The binder covers a patch of β-strands and neighbouring loops on a DUF2690 domain-containing protein from Actinomycetes. An exposed strand on this surface offers backbone for pairing, with small nonpolar side chains and charged ones close by. Every structure and outcome here is computed, and no binding has been measured.

Target sequence: MRVLAASVATAGLLLLPATSAHAATAQPASTGPCYTSPSQKNCDRQDPIKQGCNADAVTVAGFTVTRPWGKIELRWSNHCKTNWTRFTAAYESTWAVNVERQSPHLQVGEAVEIAAGGQHYTDMVYAPGPAQACANDVNSDNGACTGYTK

Starting design, an 80-residue minibinder: MVEIIKIKWFDEDDKMLIYFTTKDGDNYRHYVYDVNTKTLSELSAFNEDGGEPAAAEVVSDSELLELLESLLARILRRRR

Here is the predicted structure of the unmutated complex.
Amino acid sequence: MRVLAASVATAGLLLLPATSAHAATAQPASTGPCYTSPSQKNCDRQDPIKQGCNADAVTVAGFTVTRPWGKIELRWSNHCKTNWTRFTAAYESTWAVNVERQSPHLQVGEAVEIAAGGQHYTDMVYAPGPAQACANDVNSDNGACTGYTK
Amino acid sequence: MVEIIKIKWFDEDDKMLIYFTTKDGDNYRHYVYDVNTKTLSELSAFNEDGGEPAAAEVVSDSELLELLESLLARILRRRR
């Protein structure tokens, strides 16, 4: 038995389960070479939304750092085999946000102004192996990393 | 007065490249700095008012690198 997404049967509230219930409906398809053929060459330093990797993205369990100044999440796309960092700032500052693959080593980051309550996500690293997410305020001592996944 | 307004980097085993943008009034310049070879290269320039970009004599390369390196010290602080 199979439930197909996008079936509309009622005139009232349209609640439509998708085949990938939360990804396909919320993220209209935009894909690139990374999504089509995941690899370091196709995925490294690429935008996870433009490549289509955010469609199945999850925050890796146990790899969120929550502090009074912000929240650091290591994001993962199983389809693309990529990681990136999502950071939520509690206050406005210039924040350095990065994702790092352990082997072969690659760190990709940005320094960016983020308003209080704002989020920023980095470009990806292709990382079927260990990766970590980091952020720090360039104007204070506030900063942390998740530590590497296994 | 020259500001660095955008910094993006990647750092891999043999190469660390820093892409940054300077703003001086309406003049914008995009650079890449190779940390390992200590090579600064201008990639492009743009003037917001539609005129030709000014020549790259607003600040010296050494002054620009001092600004960049002071920012990088703060950006890379607390990595651990």

The binder's first strand pairs with the target through backbone hydrogen bonds from Ile7, Trp9 and Asp11 to target Ala111, Gly109 and Gln107, respectively. Its helix and tail reach target Ala96 and the stretch from Asn136 to Asp141. Each variant carries mutations in the binder and is compared with the parent, the best design so far.

Trp9→Thr scores far below the parent. The tryptophan lies against target Gly109, Glu110 and Ala111 and hydrogen-bonds to Gln107, while the threonine variant cannot be placed reliably. Glycine leaves room above a strand, and threonine is probably too small to fill it.

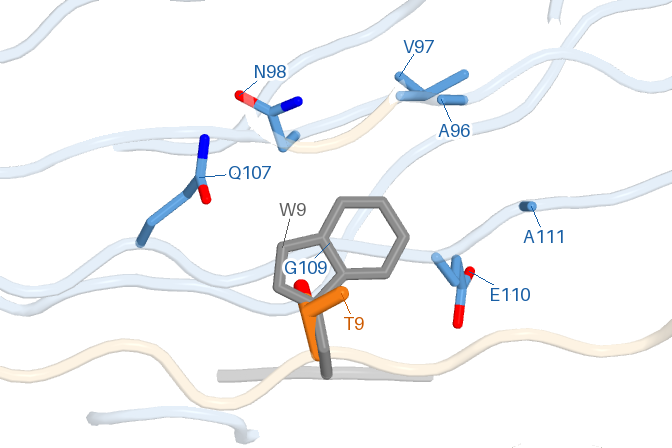
Trp9→Thr near target Gln107, Gly109, Glu110 and Ala111, with the old side chain gray, the new one orange and the target's residues blue. Each close-up shows one of several predicted models, with close polar atoms joined by dashes; a bond that most other predictions lack is treated as absent in the text.

Trp9→Leu is predicted to diminish binding sharply, and it too yields no dependable model of the complex. Leucine is hydrophobic but has neither a broad, flat ring nor a side-chain hydrogen-bond donor, so greasiness alone seems insufficient here.

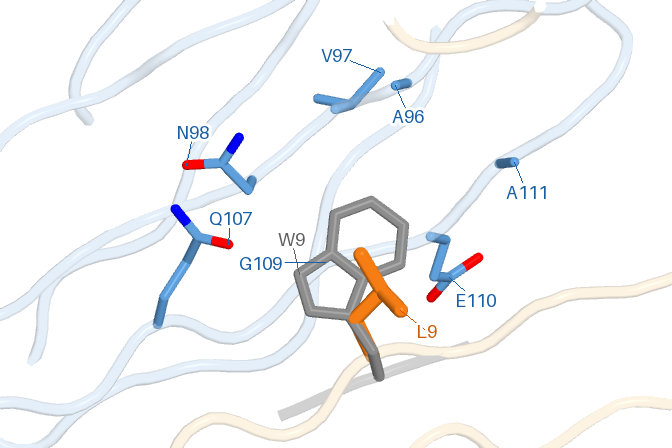
Trp9→Leu overlaid on the parent's pose, near target Gln107, Gly109 and Ala111.

Phe10→Tyr/Arg74→Gln scores about level with the parent. Tyrosine rests on target Arg45 and Val108, as phenylalanine does. Glutamine gives up the arginine's packing on target Val138 and its backbone hydrogen bond to Asn136, at no apparent net cost.

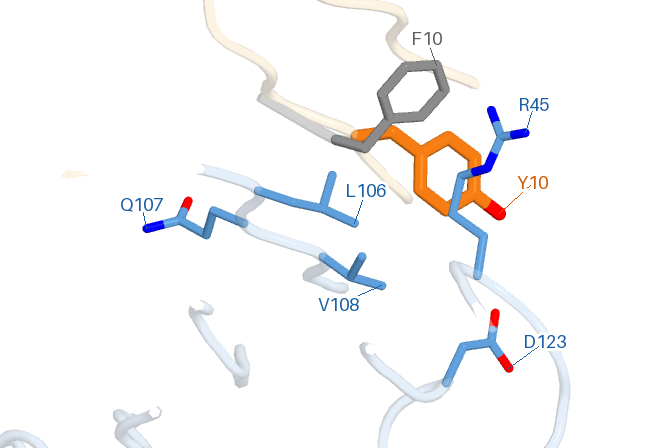
Phe10→Tyr beside target Arg45 and Val108.

Arg74→Asn leaves predicted binding essentially unchanged. The short asparagine only grazes target Asn136 and Val138, which suggests that the arginine's contacts there contribute little.

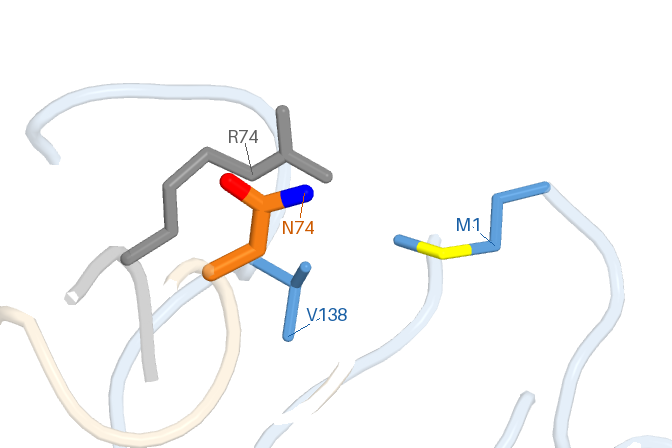
Arg74→Asn with target Val138 and Met1.

Glu12→Gln is on a par with the parent by the score. The binder shifts its position, but glutamine leans on target Leu106 just as glutamate does. That contact evidently needs no charge.

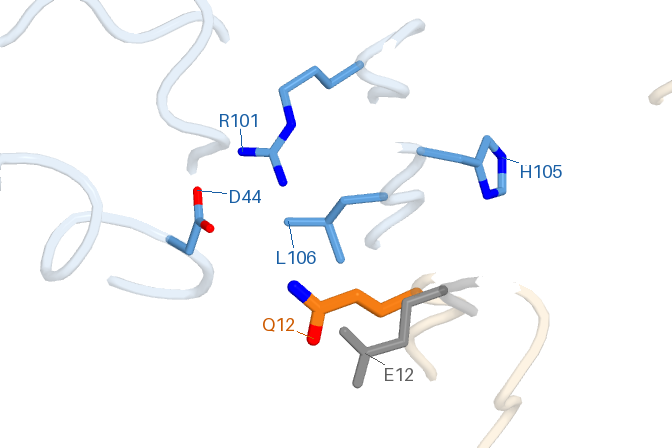
Glu12→Gln near target His105 and Leu106, with the old binder overlaid on the new pose.

With Ile7→Ser/Asp13→Glu, the score hardly moves. Serine keeps the backbone hydrogen bond to target Ala111, and residue 13 only brushes target His105 in either form. Binder Phe10 leaves target Val108, while Trp9 gains target Ala96. Position 7 appears to contribute mainly through its backbone.

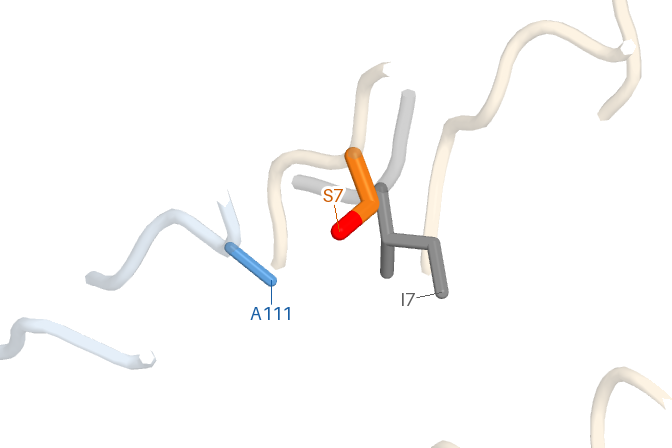
Ile7→Ser next to target Ala111.

Arg74→Tyr is inferior by the score. The ring settles against target Ala96, Asn136 and Val138, but the backbone hydrogen bond to Asn136 disappears and binder Ile75 loses its packing on target Ala96 and Ala111. Since glutamine and asparagine are tolerated without that bond, the likelier cause is a bulky ring displacing Ile75.

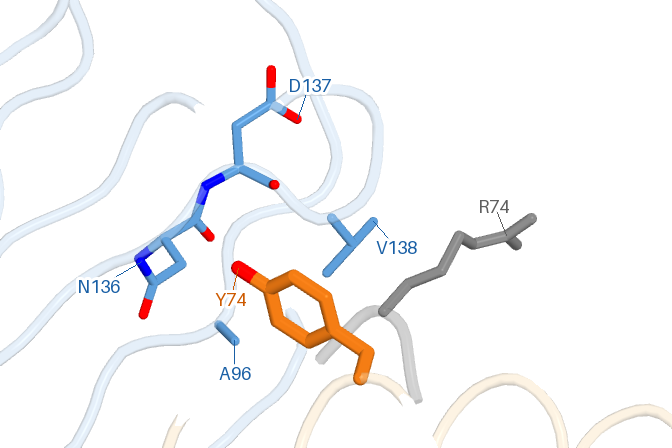
Arg74→Tyr among target Ala96, Asn136 and Val138.

Phe10→Glu is predicted to boost binding and becomes the parent. Glutamate gives up the ring's contact with target Val108, but still lies against Arg45 and now forms a salt bridge with it. Binder Glu12 also bridges to that arginine, Asp11 picks up target His105, and Trp9 trades target Ala111 for Ala96. A carboxylate plausibly suits this positively charged spot better than either aromatic ring.

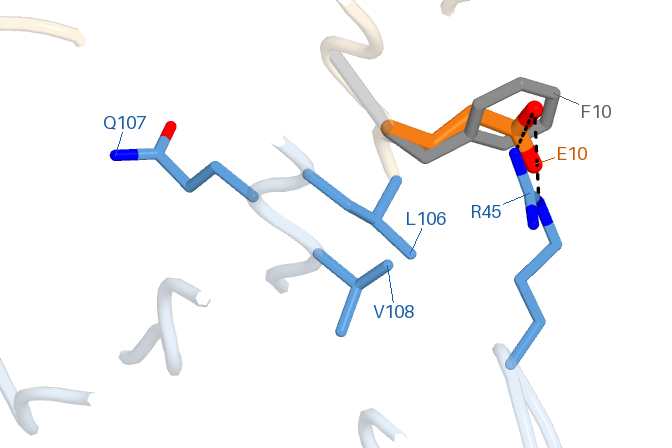
Phe10→Glu beside target Arg45 and Val108.

Asp14→Gly/Arg77→Lys scores above the parent, and both mutations are carried forward. Residue 14 is only marginally in contact with target His105, before and after. Arg77 hydrogen-bonds to the backbone of target Asp137 and Ser140, whereas lysine keeps only Ser140, and binder Trp9 now reaches target Asn98. These contacts do not clearly explain the gain, and neither mutation can be credited alone.

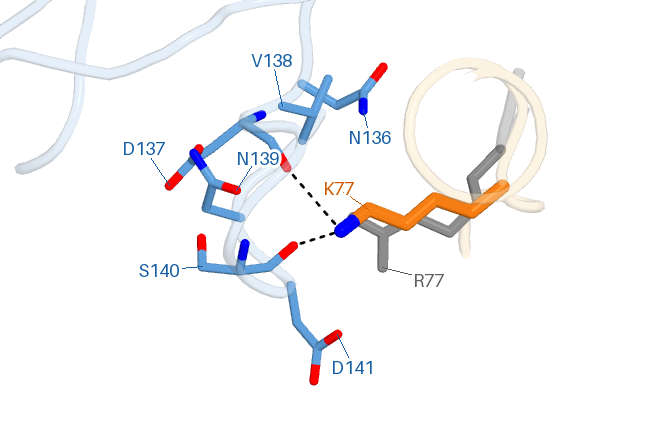
Arg77→Lys along the target stretch from Asn136 to Asp141.

Asp11→Thr/Lys77→Gln scores below this new parent. Threonine preserves the packing on target His105 and the backbone pairing with Gln107. Glutamine loses the lysine's bond to target Ser140 and forms one from its own backbone to Asn136. The binder shifts, Trp9 leaves target Asn98, and the hydrogen bonds that the parent's Asp13 makes to target His105 break. Either mutation could be responsible.

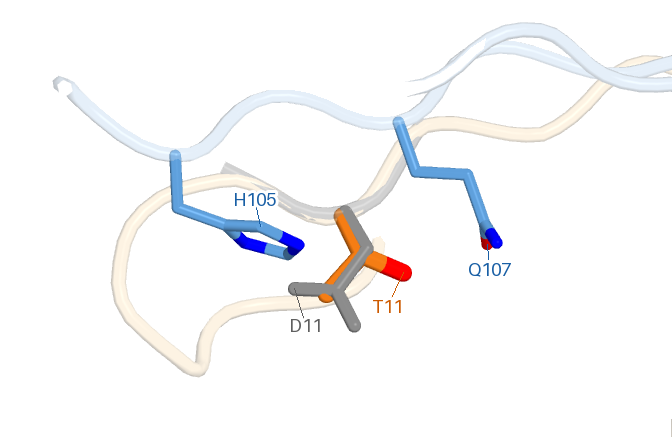
Asp11→Thr next to target His105 and Gln107.

Asp11→Ile makes no appreciable difference to the score. Isoleucine retains the His105 contact and the backbone bond to target Gln107, and also packs against that glutamine. Binder Trp9 exchanges target Asn98 for Ala111, and Asp13 keeps only part of its bonding to His105. Position 11 thus seems to need no charge and to accept a β-branched residue, a shape well suited to strands.

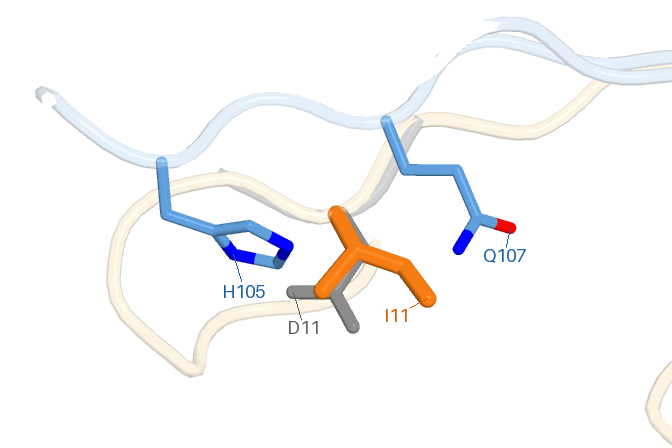
Asp11→Ile next to target His105 and Gln107.

For Asp13→Glu/Ile75→Glu, the prediction is diminished binding. Glu13 keeps the backbone pairing with target His105 but loses the additional hydrogen bond there. Glu75 abandons the isoleucine's packing on target Ala96 and Ala111 for a hydrogen bond to Gln107, and the binder moves. Glu13 is tolerated in an earlier variant, so suspicion falls on putting a charge at a nonpolar contact, though that mutation is not tested alone.

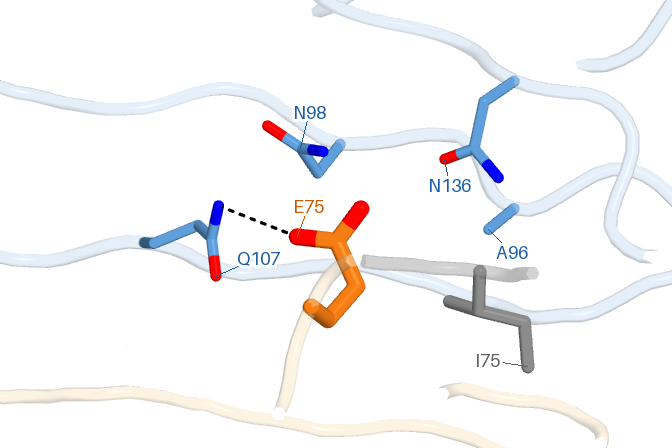
Ile75→Glu near target Ala96 and Gln107, with the old binder overlaid on the new pose.

Asp11→Glu/Glu12→Met is far inferior by the score. Glu11 maintains the aspartate's contacts, and methionine still touches target Leu106 but cannot form the salt bridge with Arg45. The binder is repositioned, and Asp13 loses its hydrogen bonds to target His105. The missing charge may matter, since the neutral result for Glu12→Gln comes from a parent without that bridge, but Glu11 could share the blame.

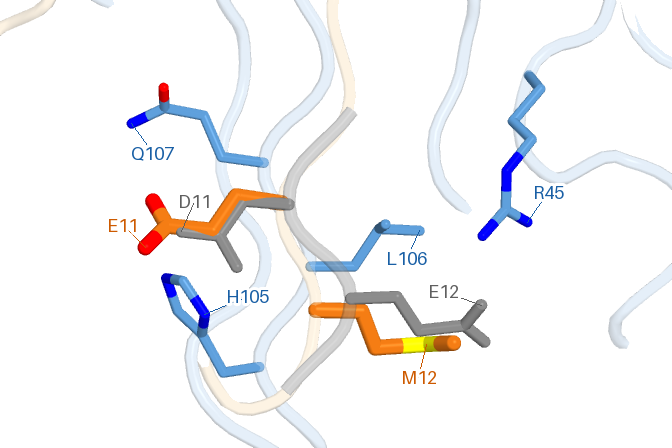
Asp11→Glu/Glu12→Met near target Arg45, His105, Leu106 and Gln107, with the old binder overlaid on the new pose.

Asp11→Pro scores far below the parent, and no reliable docking emerges. Aspartate, threonine, isoleucine and glutamate all pair with the backbone of target Gln107. Proline has no amide hydrogen to donate and distorts strands, so it probably disrupts that pairing.

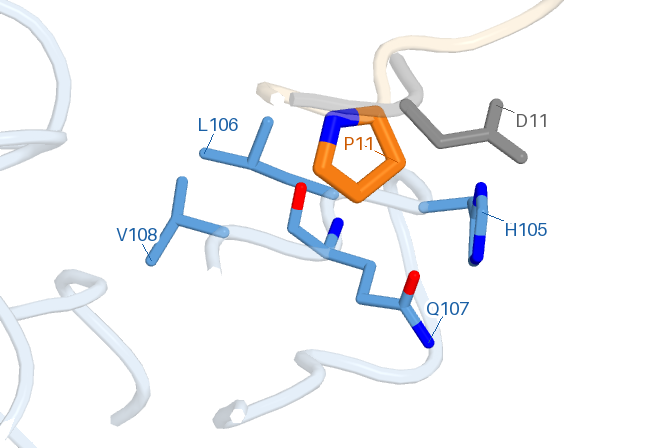
Asp11→Pro overlaid on the parent's pose, beside target His105 and Gln107.

Trp9→Phe/Asp13→Leu is predicted to diminish binding. Phenylalanine covers target Ala96, Asn98, Gly109 and Glu110 as tryptophan does, but lacks the indole NH and loses the hydrogen bond to Gln107. Leu13 stays paired with the backbone of target His105, with packing replacing the additional hydrogen bond. The drop is milder than with threonine or leucine at position 9, hinting that a ring does much of the work, although the parents differ and the two mutations cannot be separated.

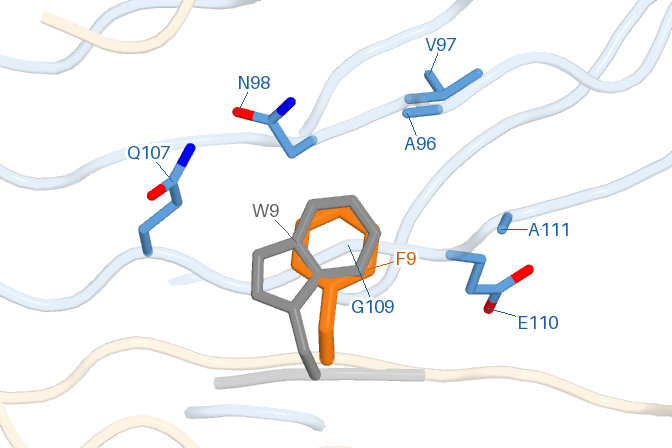
Trp9→Phe among target Ala96, Asn98, Gln107, Gly109 and Glu110.

Gly14→Leu/Arg79→Leu scores below the parent. Residue 14 remains at the fringe of target His105, residue 79 goes from skimming target Asn98 and Gln132 to skimming Asn98 and Gln107, and binder Trp9 swaps target Asn98 for Ala111. These small changes leave the loss unexplained.

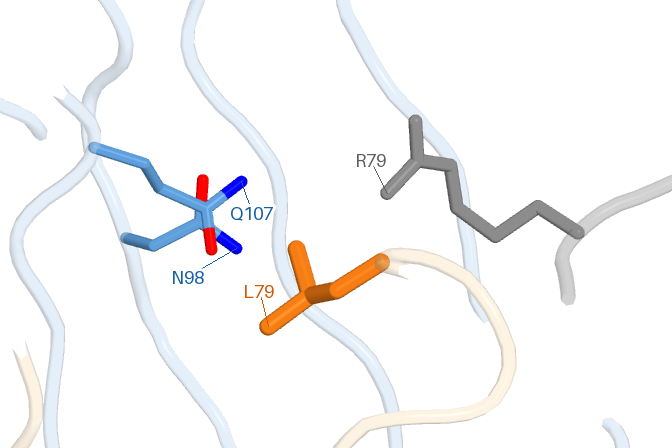
Arg79→Leu near target Asn98 and Gln107, with the old binder overlaid on the new pose.

The best design overall carries Phe10→Glu/Asp14→Gly/Arg77→Lys. It scores far above the starting design, and its interface is predicted with confidence.

Final sequence: MVEIIKIKWEDEDGKMLIYFTTKDGDNYRHYVYDVNTKTLSELSAFNEDGGEPAAAEVVSDSELLELLESLLARILKRRR

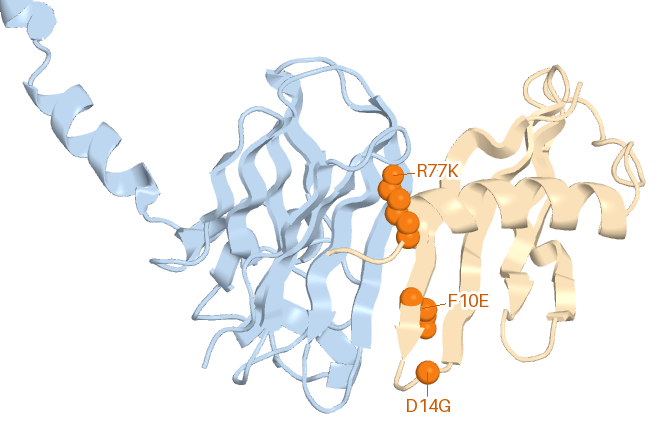
The final complex, with the target pale blue, the binder pale orange and the side chains that differ from the start as orange spheres.

Against this target, the predictions favor unbroken backbone pairing from binder positions 7, 9, 11 and 13 to target Ala111, Gly109, Gln107 and His105. Position 9 does best with tryptophan, which covers Gly109 and hydrogen-bonds to Gln107. Position 10 prefers glutamate facing target Arg45, with Glu12 as a likely second partner. With less certainty, the models favor a nonpolar residue at 75 against target Ala96 and Ala111, and lysine at 77 toward the backbone of target Ser140, together with glycine at 14. There is latitude for serine at 7, isoleucine at 11 and smaller polar residues at 74. The predictions argue against threonine or leucine at 9, proline in the pairing strand at 11, a bulky ring at 74 and, more tentatively, a charge at 75.